# A helical minibinder against a DUF2383 domain-containing protein

Our starting design is a 91-residue minibinder that lays its first and third helices against a mostly helical face of the target, a DUF2383 domain-containing protein.

Target sequence: MSYPEYQADLQRIHESEVYGRAVFDTAARLTRHRGRKAKWLALKALEEQTLQRYLDYMAQTGQSVIEPTGWALKGRAEGAALAAMPWRLAMTLVRNATGPFQEKFLRLKEHAKEEERAFFAYVYAHEKALEAFAEKELARDPDSLKAVESLLAG

Starting binder: HESDREEARRLRDEMLEDLKQIFNSLREYFEERNDRSGSSELSDSEREVLDMLESAKDSFRDGDPDSIEDLLRAEENTLSNLRKAFRRLRR

Folding the sequences together gives this model.
Amino acid sequence: MSYPEYQADLQRIHESEVYGRAVFDTAARLTRHRGRKAKWLALKALEEQTLQRYLDYMAQTGQSVIEPTGWALKGRAEGAALAAMPWRLAMTLVRNATGPFQEKFLRLKEHAKEEERAFFAYVYAHEKALEAFAEKELARDPDSLKAVESLLAG
Amino acid sequence: HESDREEARRLRDEMLEDLKQIFNSLREYFEERNDRSGSSELSDSEREVLDMLESAKDSFRDGDPDSIEDLLRAEENTLSNLRKAFRRLRR
Repeated sequence: MSYPEYQADLQRIHESEVYGRAVFDTAARLTRHRGRKAKWLALKALEEQTLQRYLDYMAQTGQSVIEPTGWALKGRAEGAALAAMPWRLAMTLVRNATGPFQEKFLRLKEHAKEEERAFFAYVYAHEKALEAFAEKELARDPDSLKAVESLLAG
Repeated sequence: HESDREEARRLRDEMLEDLKQIFNSLREYFEERNDRSGSSELSDSEREVLDMLESAKDSFRDGDPDSIEDLLRAEENTLSNLRKAFRRLRR
């Protein structure tokens, strides 16, 4: 993996977390159904935790943090749209949105140096937890937040 | 300047991908619902929503992303219209 590819994938993590936090925060604010609101808030909490771990990783490795321009506003607009959609459609979109991120973050994990392995494994697990949540919601499984809550506890 | 244009193009490409996923998922959702009710055709309202999304995708694909602010405004307008359309369809 070239250094420019590594830097781009690393910035993609920052972009995805700023974006995802904005999506789930906005969807939660606009959702009145208490159970669904709580689910959006759990996803937001995971985005906030992963963003903090990204910032800690960049500080530990001495790398400069670049603010991802426009991604929070994009997330707010898309979160508002998700809140207006039927729940099953929203869950389908959440599930499908994880695919491109999973591919990039799996690549980072597989090429990770020993020092990086835990962080990139966590970032990949974050995307898998979002996918698992949406899939379980579509299956009407009451334990849909299990993977998300496991990452928040750990 | 060059990095700002590159970021705008990346943001536009992600918006395009999001709109494509919304279009495909929404069409599938409408078709599945209509099959359950025995209807073989999309309603005029459903077609109008899909047409709006297709037009927005074309505009984003053909546009020159000189301004992140203009891109974000265009996406917000599209998604706001989608929100209004869902409110009408729920009724």

On helix 1, binder Glu14 and Asp18 form salt bridges with target Arg12 and Lys74. Farther along, binder Ile22, Ser25, Leu26 and Tyr29 cover a nonpolar patch made of target Pro86, Leu89 and Leu93. Helix 3 follows the target from Thr69 to Leu89, passing the small side chains of Ala77, Ala80, Ala81 and Ala84.

Every structure and every effect on binding here is computed, not measured. Each mutant is built from the best design so far, the incumbent, and compared with it.

## 1. R10L and Y29R

With R10L and Y29R, both on helix 1, predicted affinity decreases sharply. In the incumbent, binder Arg10 pairs with target Glu15, despite lying near target Arg12, and binder Tyr29 rests against target Pro86 and Leu89. The mutant cannot be placed reliably, so we have no new contacts to read. Losing the salt bridge could hurt, as could bringing a charge to a nonpolar patch, and we cannot separate the two. We keep the starting design.

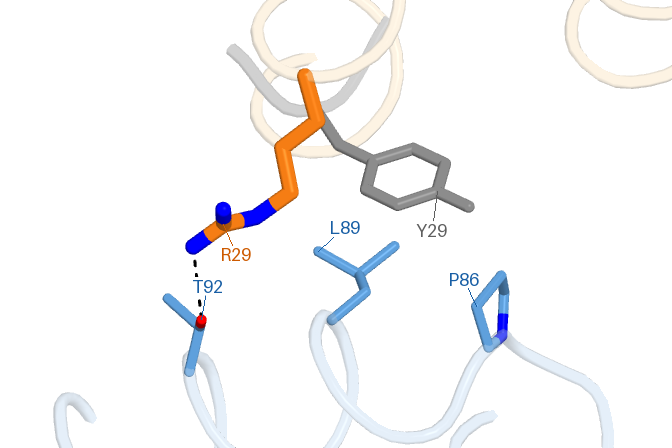
Y29R near target Pro86, Leu89 and Thr92, with the old side chain in gray, the new one in orange and target residues in blue. Throughout, dashed lines are the polar contacts of just the one model drawn; some don't hold up in repeat predictions, and the text doesn't count them.

## 2. R83V

R83V, on helix 3, makes computed binding go up. The binder's arginine lies across target Ala80, Ala81 and Ala84, which offer its charge no partner. Valine keeps the contacts with Ala81 and Ala84 and gives up Ala80. A compact hydrophobic group probably suits these methyl groups better than a long, flexible, charged one. This mutant becomes the incumbent.

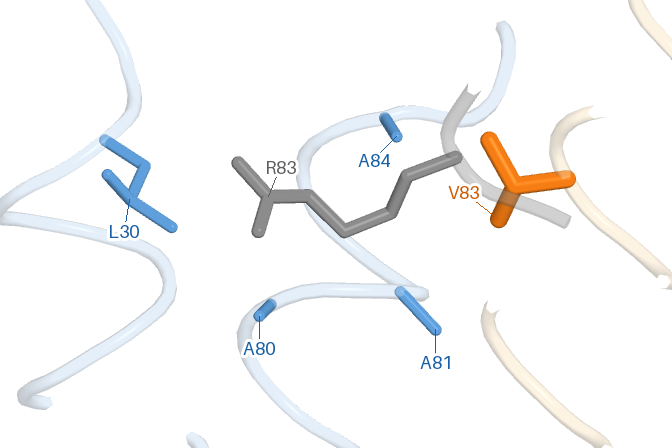
R83V with target Leu30, Ala80, Ala81 and Ala84.

## 3. H1N and E28Y

Predicted affinity decreases when H1N is combined with E28Y. Binder position 1, in a loop, makes no lasting target contact either way. On helix 1, binder Glu28 has a salt bridge to target Arg95, whereas tyrosine finds no stable partner. Binder Ser25 also loses touch with target Thr92. The missing salt bridge is the likelier cause, though it is not tested alone. Neither mutation is kept.

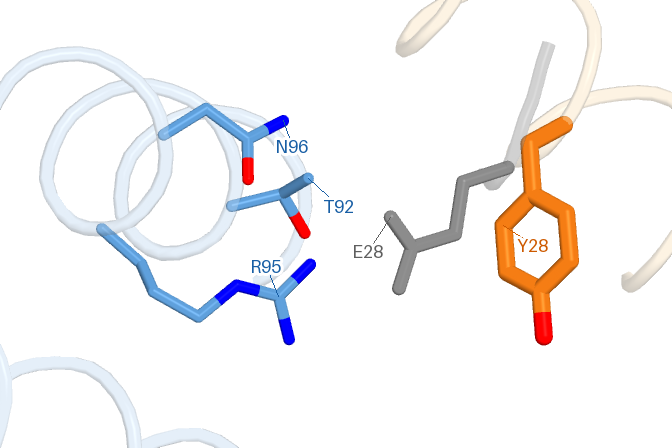
E28Y with target Thr92, Arg95 and Asn96.

## 4. Q21M and R87K

Q21M with R87K leaves computed binding about level. On helix 1, binder Gln21 only grazes target Leu93, Asn96 and Pro100, while methionine settles against Leu93, Asn96 and Ala97. On helix 3, lysine gives up the faint contact of binder Arg87 with target Ala84. Elsewhere, binder Glu28 gains a hydrogen bond to target Asn96, but binder Leu11 and Met15 leave target Lys74, and binder Ser25 leaves target Thr92. Gains and losses may cancel, and the incumbent stays.

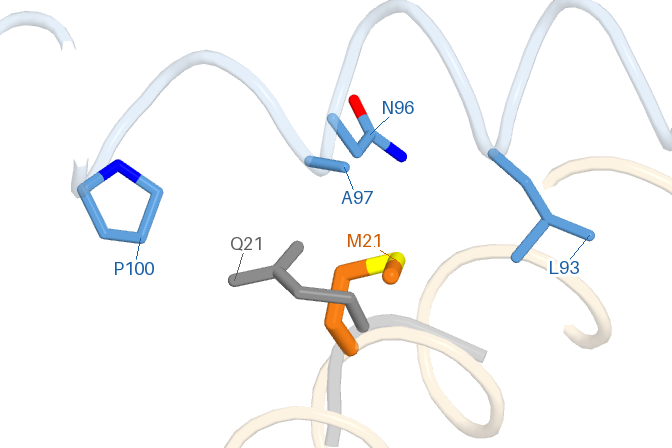
Q21M with target Leu93, Asn96, Ala97 and Pro100.

## 5. L72M and L82S

For L72M and L82S, both on helix 3, computed binding goes down. Methionine touches the same target residues as binder Leu72, namely Leu73 and Lys74. Serine loses the light contact of binder Leu82 with target Met85. These modest differences do not clearly explain the decline. Serine may weaken the binder's own helix, but that is conjecture. We drop both mutations.

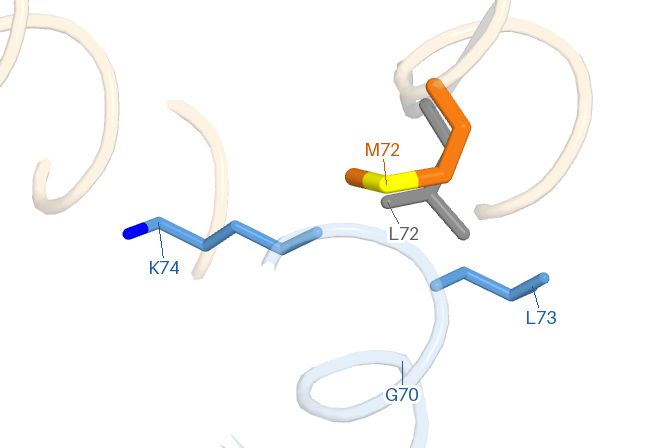
L72M with target Gly70, Leu73 and Lys74.

## 6. E75L

E75L has little effect on predicted affinity. Binder Glu75, on helix 3, sits against target Glu78, putting two negative charges close together. Leucine removes that pairing and touches both Lys74 and Glu78, while binder Leu11 slips off target Lys74. Relieving the apparent repulsion is not enough in this mutant, so the incumbent holds.

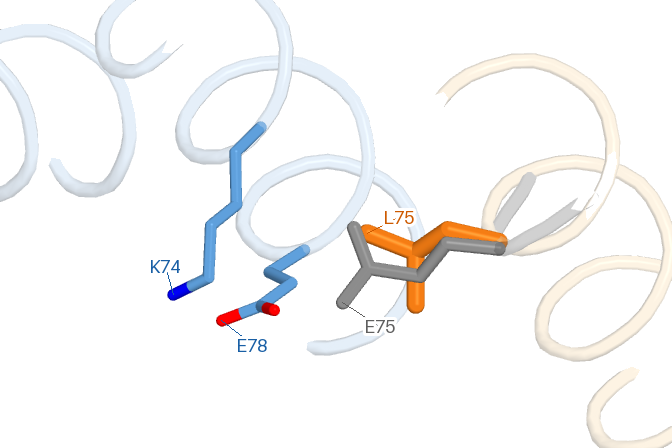
E75L with target Lys74 and Glu78.

## 7. Q21I

Predicted affinity increases with Q21I. Where the binder's glutamine makes only glancing contacts, isoleucine fits against target Asn96, Ala97 and Pro100, although binder Ser25 loses target Thr92. The earlier methionine, also hydrophobic, made no comparable contact with Pro100 and brought no gain alongside R87K. This suggests that the branched shape matters as well as the nonpolar character. Q21I joins R83V in the incumbent.

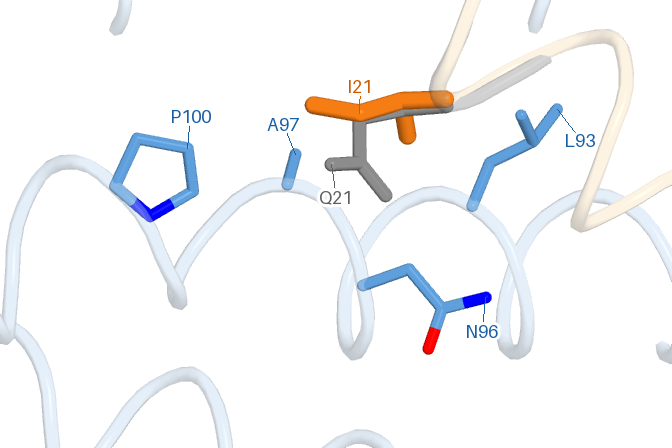
Q21I with target Leu93, Asn96, Ala97 and Pro100.

## 8. S25N

S25N sends computed binding down steeply. Binder Ser25, on helix 1, tucks against target Leu93 and hydrogen-bonds to target Asn96. Asparagine does neither and touches Thr92 instead. One helical turn away, binder Ile21 loses its hold on target Asn96, Ala97 and Pro100. The larger side chain seems not to fit where the helices approach closely, disturbing the neighboring contacts too. Serine stays.

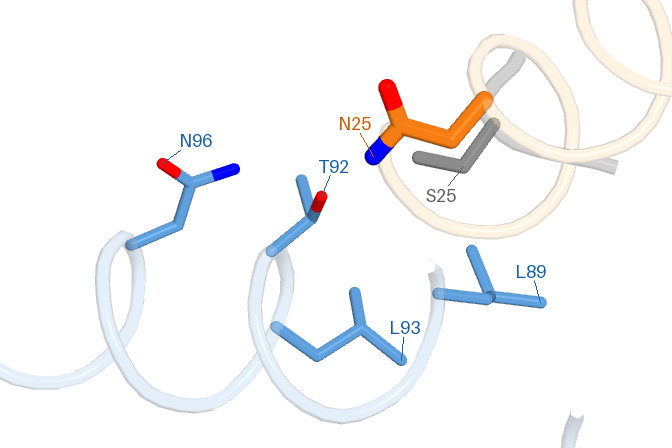
S25N with target Leu89, Thr92, Leu93 and Asn96, with the old binder overlaid on the new pose.

## 9. D18S and E28L

Pairing D18S with E28L on helix 1 decreases predicted affinity. Binder Asp18 has a salt bridge to target Lys74 but lies near target Glu78; serine hydrogen-bonds to both. Binder Glu28 engages target Thr92, Arg95 and Asn96, and leucine retains none of this. Binder Ile21 also loses target Pro100. Either lost salt bridge could be responsible, though both mutants that replace Glu28 fare worse. The incumbent is unchanged.

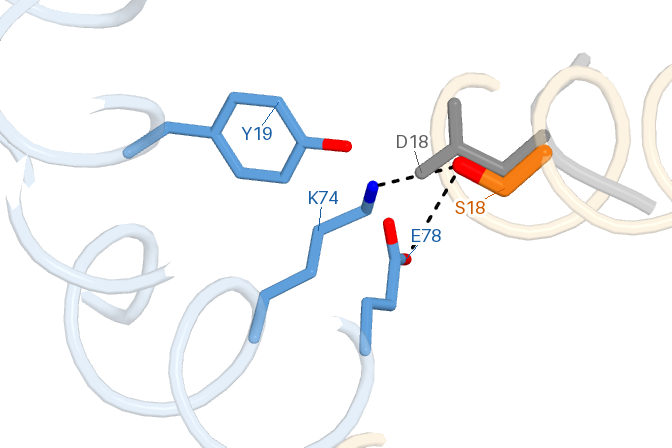
D18S with target Tyr19, Lys74 and Glu78.

## 10. Y29E

With Y29E, computed binding goes down by a large margin. The ring of binder Tyr29 covers target Pro86, Arg88 and Leu89. Glutamate forms a salt bridge with Arg88 but abandons the nonpolar contacts, and binder Glu32 loses its own bridge to that arginine. In effect, one ion pair replaces another while the ring's coverage disappears, which plausibly explains the loss. We keep tyrosine.

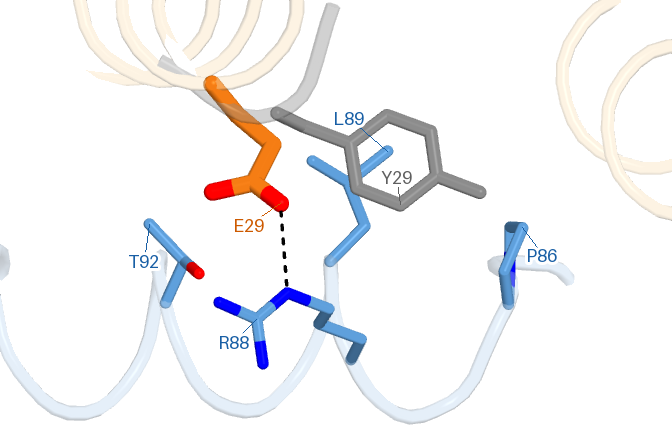
Y29E with target Pro86, Arg88, Leu89 and Thr92.

## 11. E14D

Predicted affinity hardly moves with E14D. Binder Glu14, on helix 1, touches target Trp71 and pairs with target Arg12. The shorter aspartate stays against Trp71 and pairs with Lys74 instead, while binder Glu7 picks up contacts with target Pro68, Thr69 and Trp71. With a positive partner available to each, either acid appears to serve. The mutation is not carried forward.

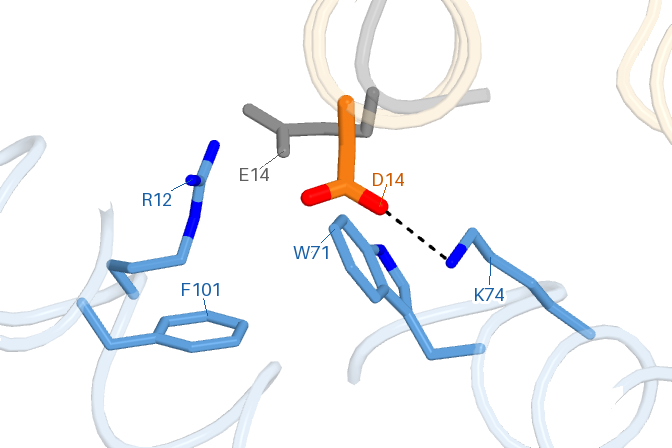
E14D with target Arg12, Trp71, Lys74 and Phe101.

## 12. R36W

R36W leaves computed binding essentially unchanged. Binder Arg36, on helix 1, lies near two positive target residues, Arg88 and Arg140. Tryptophan removes the like charge but makes no persistent contact of its own. The position is probably too peripheral for that repulsion to count for much. The incumbent stays.

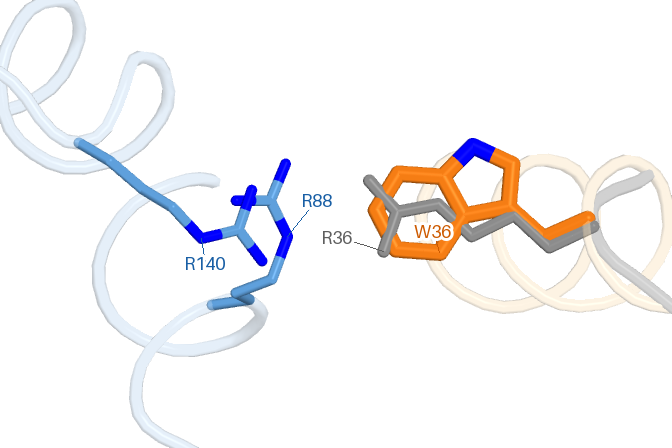
R36W with target Arg88 and Arg140.

## 13. S25Q

S25Q brings a large decrease in predicted affinity. The binder's serine contacts target Leu93 and Asn96, but with glutamine no trustworthy arrangement of the complex emerges. Taken with S25N, this suggests that the site has too little room for an amide side chain, even one able to hydrogen-bond. Again we retain serine.

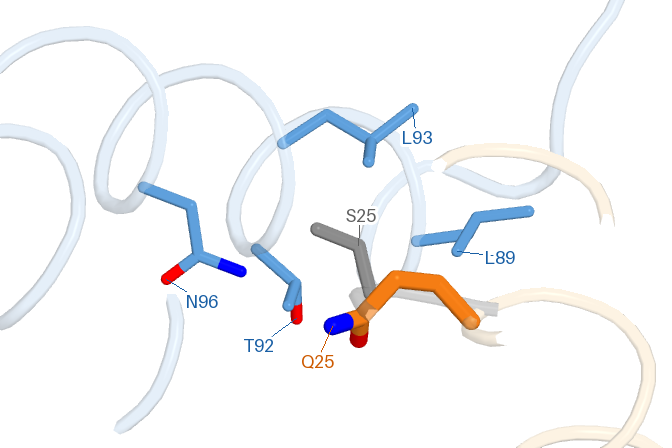
S25Q with target Leu89, Thr92, Leu93 and Asn96.

## 14. L72N

Computed binding holds roughly steady with L72N. Binder Leu72 leans on target Leu73 and Lys74. Asparagine keeps Leu73, loses Lys74 and hydrogen-bonds to the backbone of target Gly70. Nearby, binder Glu7 gains a hydrogen bond to target Thr69. These polar contacts may offset the lost packing, but with no net gain, leucine remains.

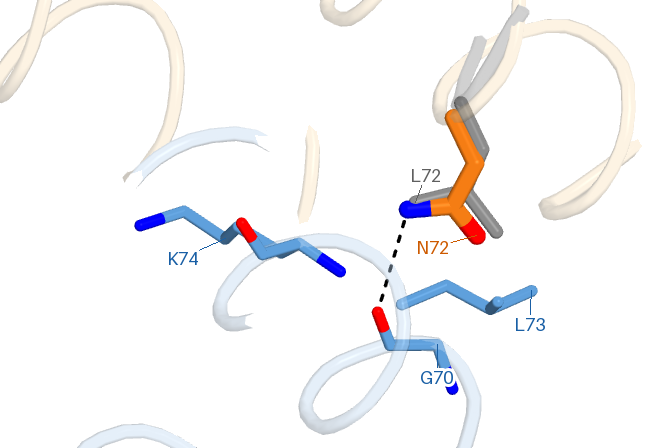
L72N with target Gly70, Leu73 and Lys74.

## 15. L26A and E75Y

With L26A and E75Y together, predicted affinity increases. On helix 1, alanine only brushes target Leu89, which binder Leu26 contacts fully. On helix 3, tyrosine removes the negative charge beside target Glu78, lies along target Lys74 and Glu78, and hydrogen-bonds to the latter, as the earlier leucine could not. Binder Asp18 also gains a hydrogen bond to target Tyr19, and binder Ser25 regains target Thr92, though binder Leu79 loses target Ala81. The tyrosine may supply the gain, or the smaller alanine may let helix 1 settle; neither is tested alone. Both are carried forward.

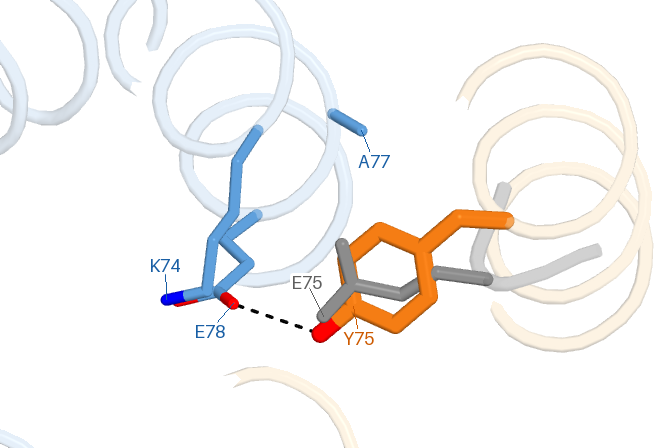
E75Y with target Lys74, Ala77 and Glu78.

## What the predictions favor

The best design overall carries Q21I, L26A, E75Y and R83V. Its predicted affinity is far higher than that of the start, and its interface is modelled with confidence.

Final binder: HESDREEARRLRDEMLEDLKIIFNSAREYFEERNDRSGSSELSDSEREVLDMLESAKDSFRDGDPDSIEDLLRAYENTLSNLVKAFRRLRR

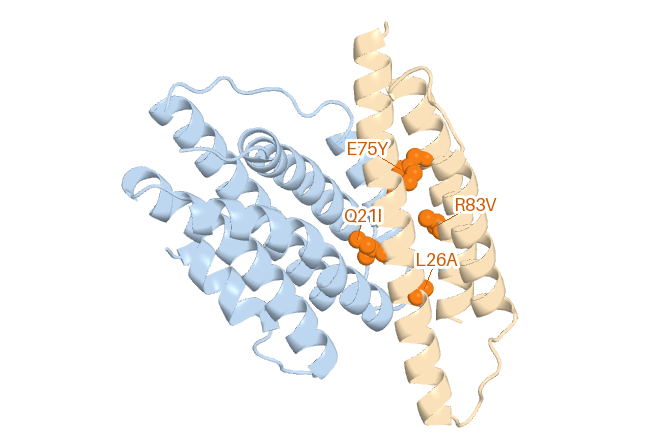
The whole final complex, with the target in pale blue, the binder in pale orange and side chains that differ from the start as orange spheres.

On helix 1, the predictions favor isoleucine at binder position 21 against target Ala97 and Pro100, a small serine at 25 beside target Leu93 and Asn96, and tyrosine at 29 over target Pro86 and Leu89. Binder acids at 14, 18, 28 and 32 meet target Arg12, Lys74, Arg95 and Arg88, respectively. Either acid serves at 14, while the support for 18 and 28 comes from double mutants, and 32 is untested.

On helix 3, they favor a compact hydrophobic residue at binder position 83, facing the target's alanines. Tyrosine at 75, beside target Lys74 and Glu78, is favored in combination with alanine at 26. Binder positions 36 and 72 tolerate some change.

The clearest things to avoid are a larger amide at binder position 25 and a charge in place of the ring at 29. Removing a like charge earns little in the mutants that do so alone; the modelled gains come with side chains that fit the target's surface while its salt bridges stay in place.